# Side-chain changes in a minibinder against a GST N-terminal domain-containing protein

The target is a GST N-terminal domain-containing protein from Alphaproteobacteria.

Target sequence: MPFNLLQNSPRRPVVRMSFEVAPRSLLYLWTPAMNLYVFETCPYCVRTRVMAGLKGLSPEIVHVEPGKIPEELKGRIDRLTVPILVDGETLIQDSTEIIRRFDKIGAPILSSYDPSGDLEDWRATFAAALNALCYPRMPHLGVPELASPQSKAFFGQMMPERIGMSFPDALAKTTELVREVEAALPGAEPYLSGDTISFDTLAALADLQSLTMVAEIDFPVQISIPFTQLMVRAGIPPFQAVAA

Starting binder sequence: MSREEREREFREEIIRVFIIFLEVREENPDLAYRSFNLFWLVFKFREGEFTPEELEEIRRLKERLR

Folding the sequences together gives this model.
């Protein structure tokens, strides 16, 4: 039986991480915590969370809802676009710059900090199919950004336009869309193999992570082995898959 | 390298991935279980390529992950 399938995510007490005016034993608590504001389903957020995990960093994950700027960020940002890193007085609202900042902590691990043209060409071959597979499934994941009926209703009104079809029609096309994605999946191998981690590695892992919500996808073993090894190392579990 | 050697190395790598789940379970049972469930489908499509001894080892690893 799976641990935690029937529970909310276990919460660790973080009282020792709180800032307080205090004795010497609380100096550890005055070290500014990094706060990373995310949607669980956002692949750009996943890139930053994978990066943090591979670096052995533990930013505080702050879940937000679309269009609801957290009170502590009002006056500091104009739009709620995720991911957002707050690290002391620094605020970064760009996934690439967040990744650069994480890599500067300790020994750098990345061989590159920008997507290659090859990665972008590869991602373009399946991006529409990925969205059409994932968007209809996202309301069923139980993720915080889609927890309220209002957020689900807004998502269900807006996303069909972006994928060019209704959610029921997209789900009915699951077999066709899965074939498109499966045809593209072997193209991820150059970004997952070898001893180095690049920006392209993070981007590929994030898209593959999104695809874990799609129950019908058969991941080729040459992708699934390195994906699993890297995501377990990063501490990022796959989505619970949703069937059409 | 012979075809038989390549196939054996591949099966051993799959078994090593299952062992990773046992190692992770001690610190993060939810990660281990969810990652295992996803990876299990990879094994099921290739189950017929394993020896009976390898299948029994994977079965024992699966039981330990419960």
């Amino acid at each position: 039986m799976p641990f935690n399938l029937l529970q909310n995510s276990p919460r660790r007490p973080v009282v020792r991480m709180s800032f307080e005016v205090a004795p010497r034993s609380l100096l550890y608590l005055w070290t500014p915590a990094m706060n990373l504001y995310v949607f669980e389903t956002c692949p750009y957020c996943v890139r930053t969370r994978v990066m943090a995990g591979l670096k052995g960093l533990s930013p505080e994950i702050v879940h937000v809802e679309p269009g609801k700027i957290p009170e502590e960020l009002k006056g500091r940002i104009d739009r709620l676009t995720v991911p957002i890193l707050v690290d002391g007085e620094t605020l970064i609202q760009d996934s690439t710059e967040i990744i650069r900042r994480f890599d500067k902590i300790g020994a750098p691990i990345l061989s590159s900090y920008d997507p290659s043209g090859d990665l972008e060409d590869w991602r373009a071959t399946f991006a529409a199919a990925l969205n059409a597979l994932c968007y209809p499934r996202m309301p069923h994941l139980g993720v915080p950004e889609l927890a309220s009926p209002q957020s689900k209703a807004f998502f269900g009104q807006m996303m069909p336009e972006r994928i060019g079809m209704s959610f029921p029609d997209a789900l009915a096309k699951t077999t066709e869309l899965v074939r498109e994605v499966e045809a593209a999946l072997p193209g991820a191998e150059p970004y997952l193999s070898g001893d180095t981690i690049s920006f392209d590695t993070l981007a590929a892992l994030a898209d593959l992570q999104s695809l874990t919500m799609v129950a019908e996808i058969d991941f080729p073993v040459q992708i699934s082995i390195p994906f699993t090894q890297l995501m377990v190392r990063a501490g990022i579990p796959p989505f619970q898959a949703v069937a059409a | 390298m012979s075809r038989e050697e390549r196939e054996r190395e591949f099966r051993e790598e799959i078994i090593r991935v299952f062992i990773i789940f046992l190692e992770v379970r001690e610190e993060n049972p939810d990660l281990a279980y969810r990652s295992f469930n996803l990876f299990w489908l990879v094994f099921k499509f290739r189950e017929g390529e394993f020896t009976p001894e390898e299948l029994e080892e994977i079965r024992r690893l699966k039981e330990r992950l419960r």

Nothing here has been assayed; every structure and every effect on binding is a model's prediction.

## Valine for Phe10, arginine for Leu31, methionine for Ser35

The first candidate has valine in place of the binder's Phe10, arginine in place of Leu31 and methionine in place of Ser35. Phe10, on helix 1, rests against target Val221 and Ile225. On helix 2, Leu31 meets target Val232, Gly235, Ile236 and Pro237, while Ser35 grazes target Val232 and Pro238.

In short, predicted binding is much worse than for the parent, here the starting design. No reliable bound arrangement emerges. Shrinking one nonpolar contact and charging another could each contribute.

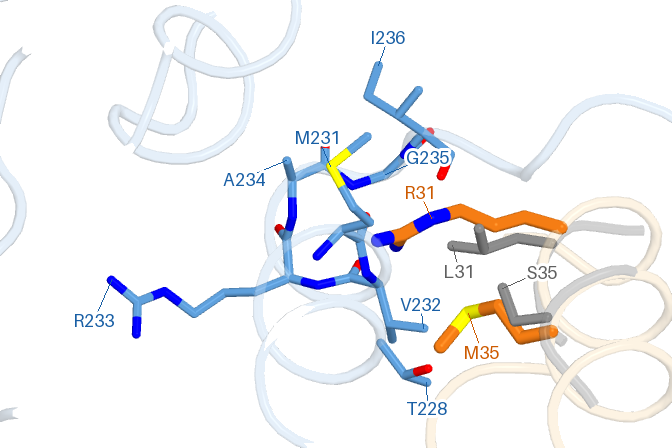
Arginine for Leu31 and methionine for Ser35 on the parent's pose, with old side chains gray, new ones orange and target residues, including Val232 and Ile236, blue. The close-ups each come from a single predicted structure, whose polar contacts are dashed; the text follows the consensus of the predictions, so the two can differ.

## Alanine for Ser35, lysine for Arg46

Helix 2 receives alanine in place of Ser35 and lysine in place of Arg46. The serine only brushes the target, whereas the arginine lies against target Val221.

Checked in silico, the pair looks like a severe downgrade, and its placement is uncertain. Lysine keeps the charge, so arginine's shape or serine's hydroxyl may matter.

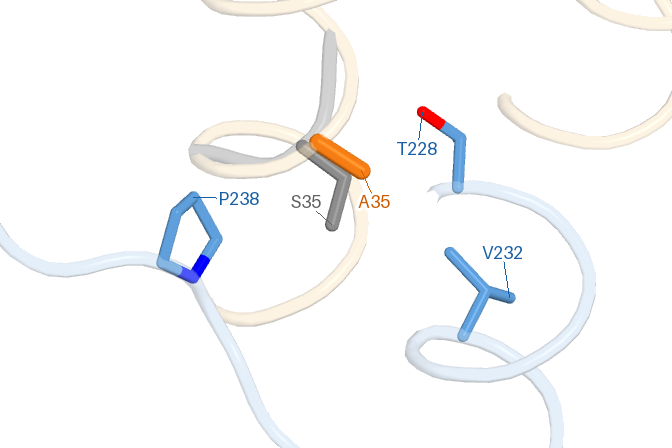
Alanine for Ser35 on the parent's pose, near target Thr228, Val232 and Pro238.

## Alanine for Asp30, phenylalanine for Tyr33, arginine for Phe45

This candidate puts alanine in place of Asp30, phenylalanine in place of Tyr33 and arginine in place of Phe45, all on helix 2. Asp30 skims target Pro237; the others make no lasting contact.

Predicted affinity rises sharply, and the candidate becomes the parent. The binder shifts, and Arg45 forms a salt bridge with target Asp218, while Ala30 and Phe33 have no consistent partners. The charge pair is a plausible cause, although it is not tested alone.

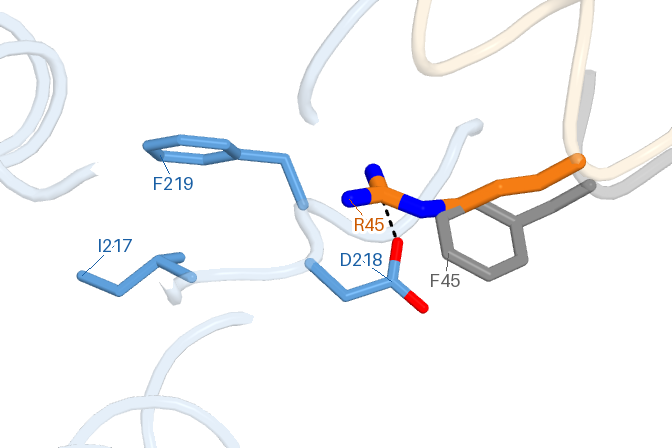
Arginine for Phe45, beside target Ile217, Asp218 and Phe219.

## Proline for Leu31, lysine for Ser35

Proline stands in place of Leu31 and lysine in place of Ser35. The leucine covers target Val232 and the loop from Gly235 to Pro237, with the serine at the edge of that patch.

Together these changes strongly disfavor modelled binding, and no dependable complex results. Proline may distort helix 2, and lysine brings charge toward a nonpolar surface.

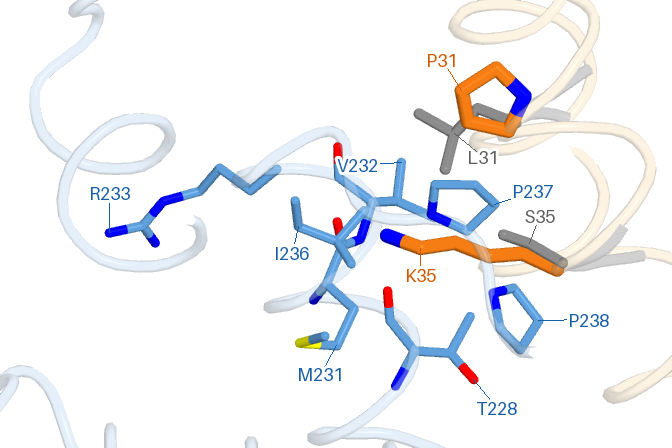
Proline for Leu31 and lysine for Ser35 on the parent's pose, near target Val232, Pro237 and Pro238.

## Phenylalanine for Ile20, leucine for Phe39 and Val42

Here phenylalanine is in place of Ile20, and leucine in place of both Phe39 and Val42. Ile20 touches target Val232, Phe39 meets target Ser224 and Ile225, and Val42 meets target Val221 and Ser224.

The short verdict is much weaker predicted binding, with no trustworthy contacts. All three positions stay hydrophobic, which suggests that shape matters too.

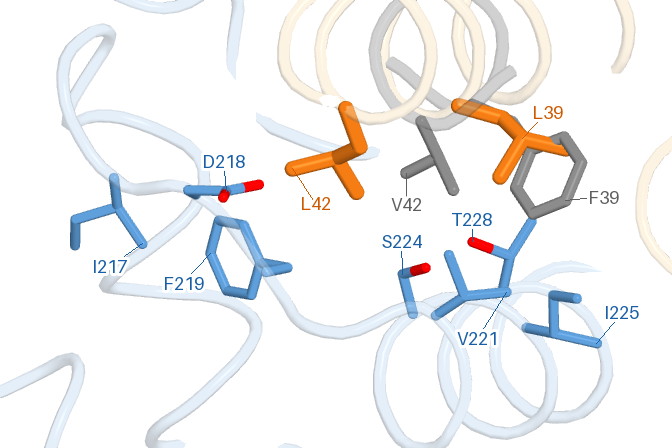
Leucine for Val42 and Phe39, near target Val221, Ser224 and Ile225.

## Arginine for Phe10, glutamate for Arg64

The binder takes arginine in place of Phe10, which contacts target Val221, and glutamate in place of Arg64, a helix 3 residue with no regular target partner.

By computation this is a large step down, and the binder cannot be placed with confidence. A charge probably suits the valine poorly, though the reversal on helix 3 may also contribute.

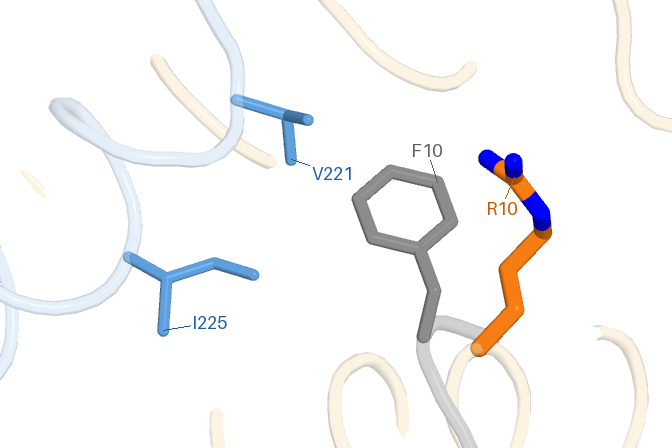
Arginine for Phe10 on the parent's pose, near target Val221 and Ile225.

## Lysine for Ile20, arginine for Ser35, phenylalanine for Arg46

This candidate has lysine in place of Ile20, arginine in place of Ser35 and phenylalanine in place of Arg46. Ile20 leans on target Val232, Ser35 grazes the same patch, and Arg46 lies on target Val221.

Expected affinity falls steeply, leaving no credible binding geometry. Two new charges near the target's Val232 could be responsible, as could the loss of Arg46.

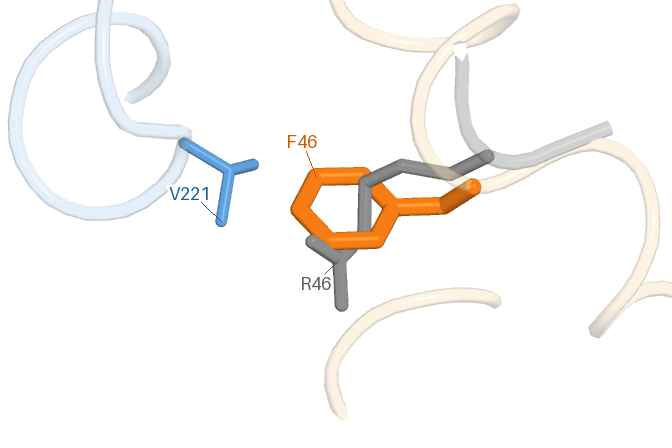
Phenylalanine for Arg46 on the parent's pose, beside target Val221.

## Glutamine for Val17

The only change is glutamine in place of Val17, which sits on helix 1 against target Ile225 and Thr228.

This change within the binding region is predicted to disfavor binding heavily, and the complex is poorly defined. A longer, polar side chain probably fits badly, since burying an amide without hydrogen-bond partners is costly.

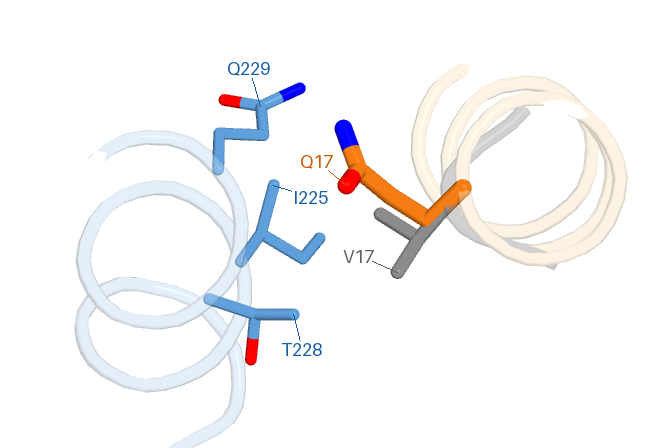
Glutamine for Val17 on the parent's pose, near target Ile225, Thr228 and Gln229.

## Methionine for Arg46

Methionine goes in place of Arg46, a neighbor of target Val221.

In brief, binding is expected to be far worse, and the model settles on no clear placement. Methionine offers a long nonpolar chain, so arginine's charged, hydrogen-bonding tip appears to supply something beyond packing.

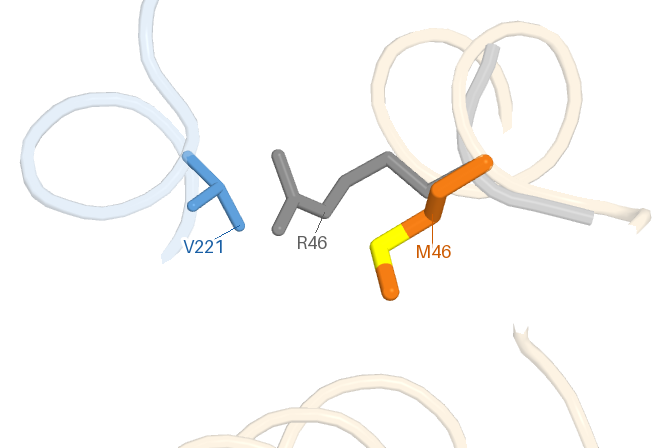
Methionine for Arg46 on the parent's pose, beside target Val221.

## Tryptophan for Val24

Helix 1 carries tryptophan in place of Val24, which touches target Val232.

Examined in silico, it looks like a major downgrade, without a reliable bound structure. The indole is probably too large for a spot where binder Ile20 and Leu31 also converge.

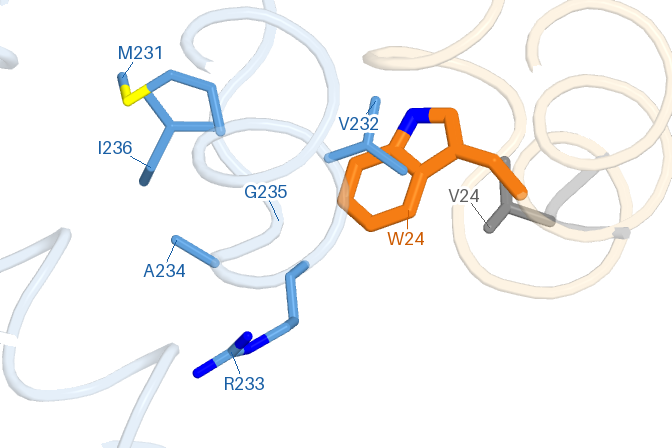
Tryptophan for Val24 on the parent's pose, near target Met231, Val232 and Gly235.

## Lysine for Ile20, asparagine for Arg45

Lysine is tried in place of Ile20 and asparagine in place of Arg45. The isoleucine contacts target Val232, and the arginine pairs with target Asp218.

Computed affinity drops markedly, and the new contacts are uncertain. Asparagine cannot form the salt bridge, and lysine puts charge at a hydrophobic contact; either might account for the loss.

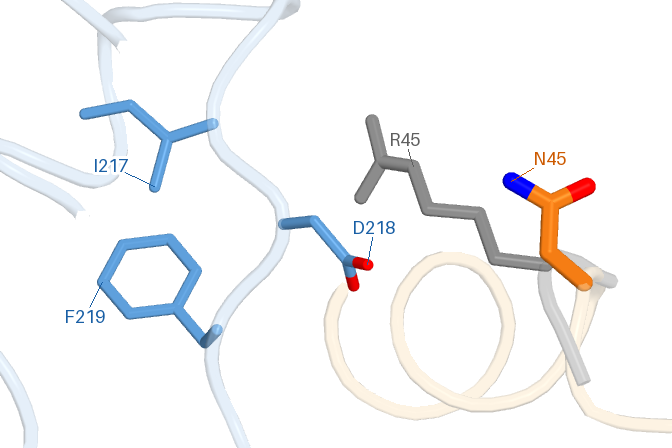
Asparagine for Arg45, near target Ile217, Asp218 and Phe219.

## Tyrosine for Phe33

Tyrosine in place of Phe33 restores the starting residue at a position with no persistent target contact.

The change favors predicted binding and is carried forward. Tyr33 does not engage the target either, so contacts do not explain the gain. The result suggests that the earlier triple change owed its benefit to position 30, position 45 or both.

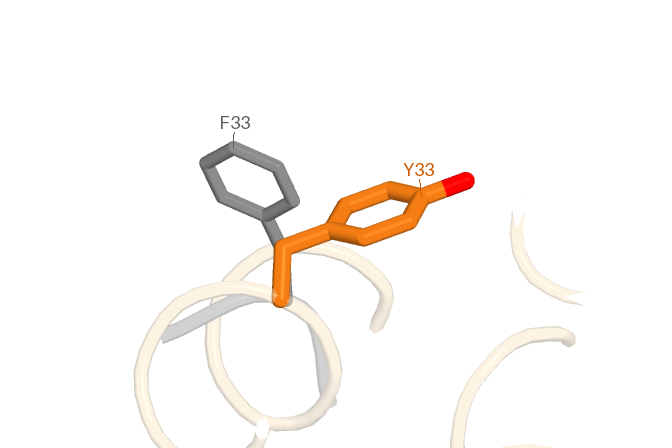
Tyrosine for Phe33, with no target residue near enough to draw.

## Valine for Ala30

The next candidate has valine in place of Ala30, which has no stable partner on the target.

The upshot is better predicted binding, and this becomes the parent. Val30 just brushes target Pro237, and binder Arg34 gains a contact with target Gln240. The larger side chain may help seat this end of helix 2 against the target's loop.

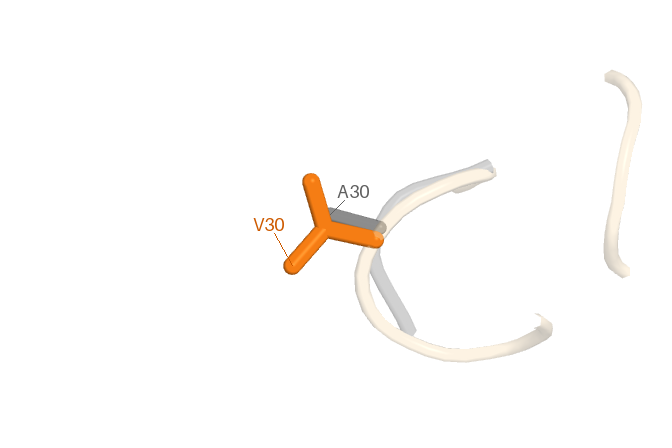
Valine for Ala30, with no target residue within drawing range.

## Phenylalanine for Leu31

Phenylalanine is set in place of Leu31, which nestles among target Val232, Gly235, Ile236 and Pro237.

The computed check shows a large downgrade and no convincing placement. The site may accept a branched aliphatic chain more readily than a broad, rigid ring.

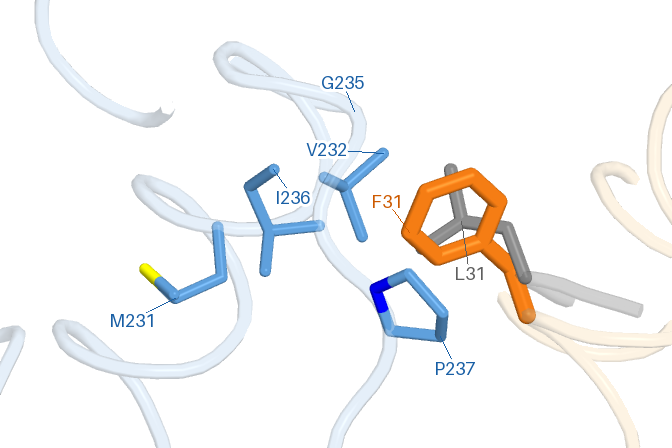
Phenylalanine for Leu31, near target Val232, Gly235, Ile236 and Pro237.

## Phenylalanine for Glu13

Helix 1 takes phenylalanine in place of Glu13, which lies along target Ile225 and hydrogen-bonds to target Gln229.

Modelled affinity is far lower, and the binder's position is unresolved. The ring cannot replace that hydrogen bond, a likely reason for the decline.

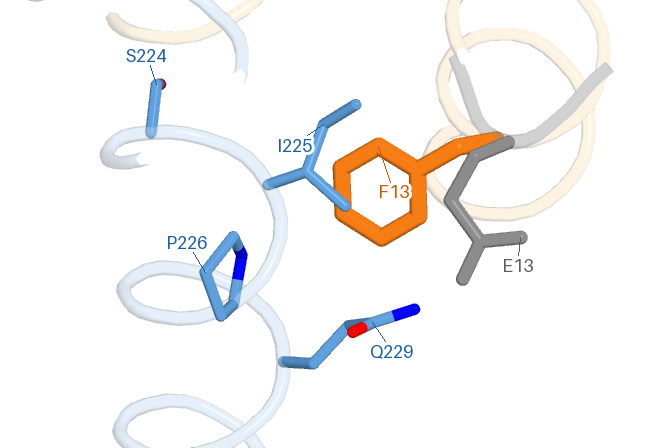
Phenylalanine for Glu13 on the parent's pose, near target Ile225 and Gln229.

## Tyrosine for Phe10, methionine for Ile14

This candidate combines tyrosine in place of Phe10 with methionine in place of Ile14. Both old residues contact target Val221 and Ile225, and Phe10 also reaches target Gln222.

Within the binding region, the pair is predicted to favor binding, and both changes are kept. The new residues retain the same partners. Elsewhere, binder Arg46 gains a hydrogen bond to the backbone of target Phe219, while binder Val42 loses touch with target Val221. A subtle repacking seems likely, but neither change can be credited alone.

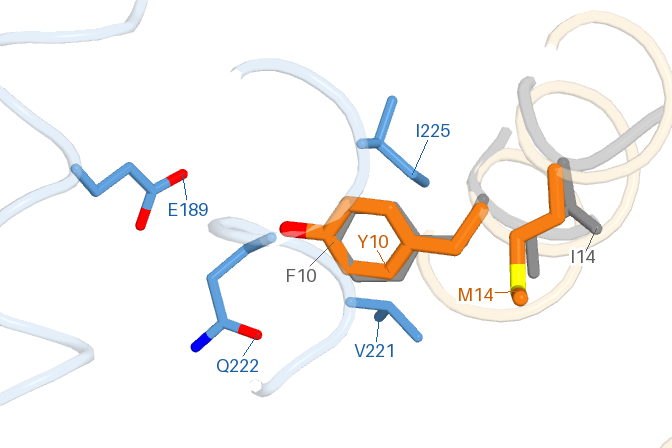
Tyrosine for Phe10 and methionine for Ile14, near target Glu189, Val221, Gln222 and Ile225.

## Phenylalanine for Leu31, alongside Tyr10 and Met14

The new parent receives phenylalanine in place of Leu31, which still contacts target Val232, Gly235, Ile236 and Pro237.

In short, predicted binding is again much worse. The ring keeps those partners and adds target Met231, and binder Arg45 gains a hydrogen bond to the backbone of target Ala215. However, binder Val17, Val24 and Arg34 lose contact with target Gln229, Val232 and Pro237, respectively. The ring seems to fit at its neighbors' expense.

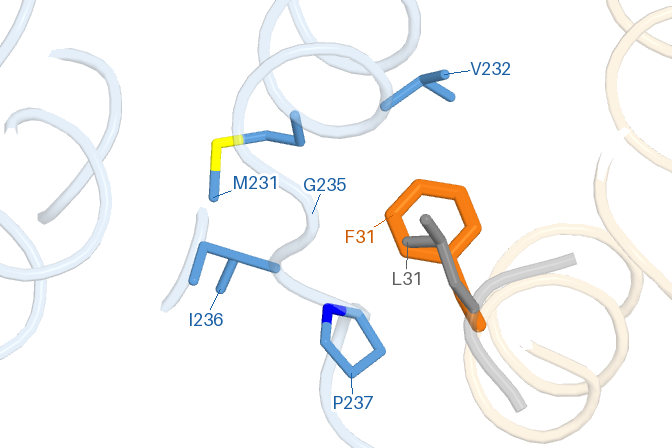
Phenylalanine for Leu31, beside target Met231, Val232 and Pro237.

## The best design and what the target wants

The best design has tyrosine in place of Phe10, methionine in place of Ile14, valine in place of Asp30 and arginine in place of Phe45. Its predicted binding is far better than that of the start, and its interface is modelled with confidence.

Final sequence: MSREEREREYREEMIRVFIIFLEVREENPVLAYRSFNLFWLVFKRREGEFTPEELEEIRRLKERLR

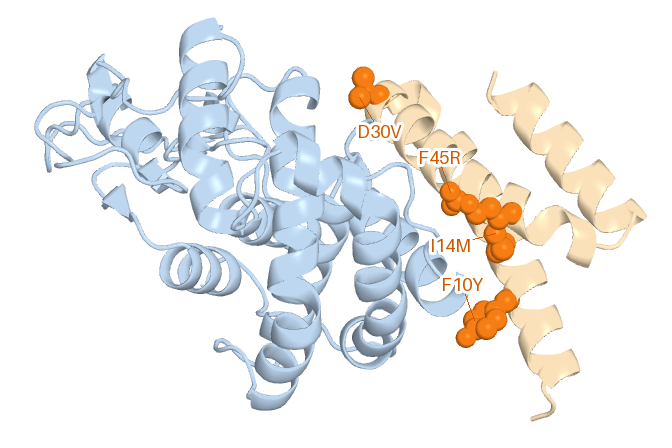
The final complex, with the target pale blue, the binder pale orange and side chains that differ from the start as orange spheres.

The predictions favor closely fitted, mostly nonpolar side chains along the target helix from Val221 to Val232. At one end, the binder's aromatic Tyr10 and flexible Met14 cover target Val221 and Ile225. Binder Val17, Phe21, Phe39 and Val42 line the middle. At the other end, the binder's aliphatic Ile20, Val24 and Leu31 surround target Val232, while binder Leu38 reaches target Thr212 and Pro238.

Around this core, the favored design makes specific polar contacts. Binder Glu13 hydrogen-bonds to target Gln229, and binder Arg34 to the backbone of target Pro238. Binder Arg45 and Arg46 both form salt bridges with target Asp218 and hydrogen-bond to the adjoining backbone. At the binder's periphery, valine is preferred to alanine at position 30, and tyrosine to phenylalanine at 33.

On the binder, the predictions disfavor large rings at positions 24 and 31, a polar amide at 17, and nonpolar replacements for Glu13 or Arg46. Positive charges at 10, 20, 31 and 35 also look risky, although these are tried only alongside other changes.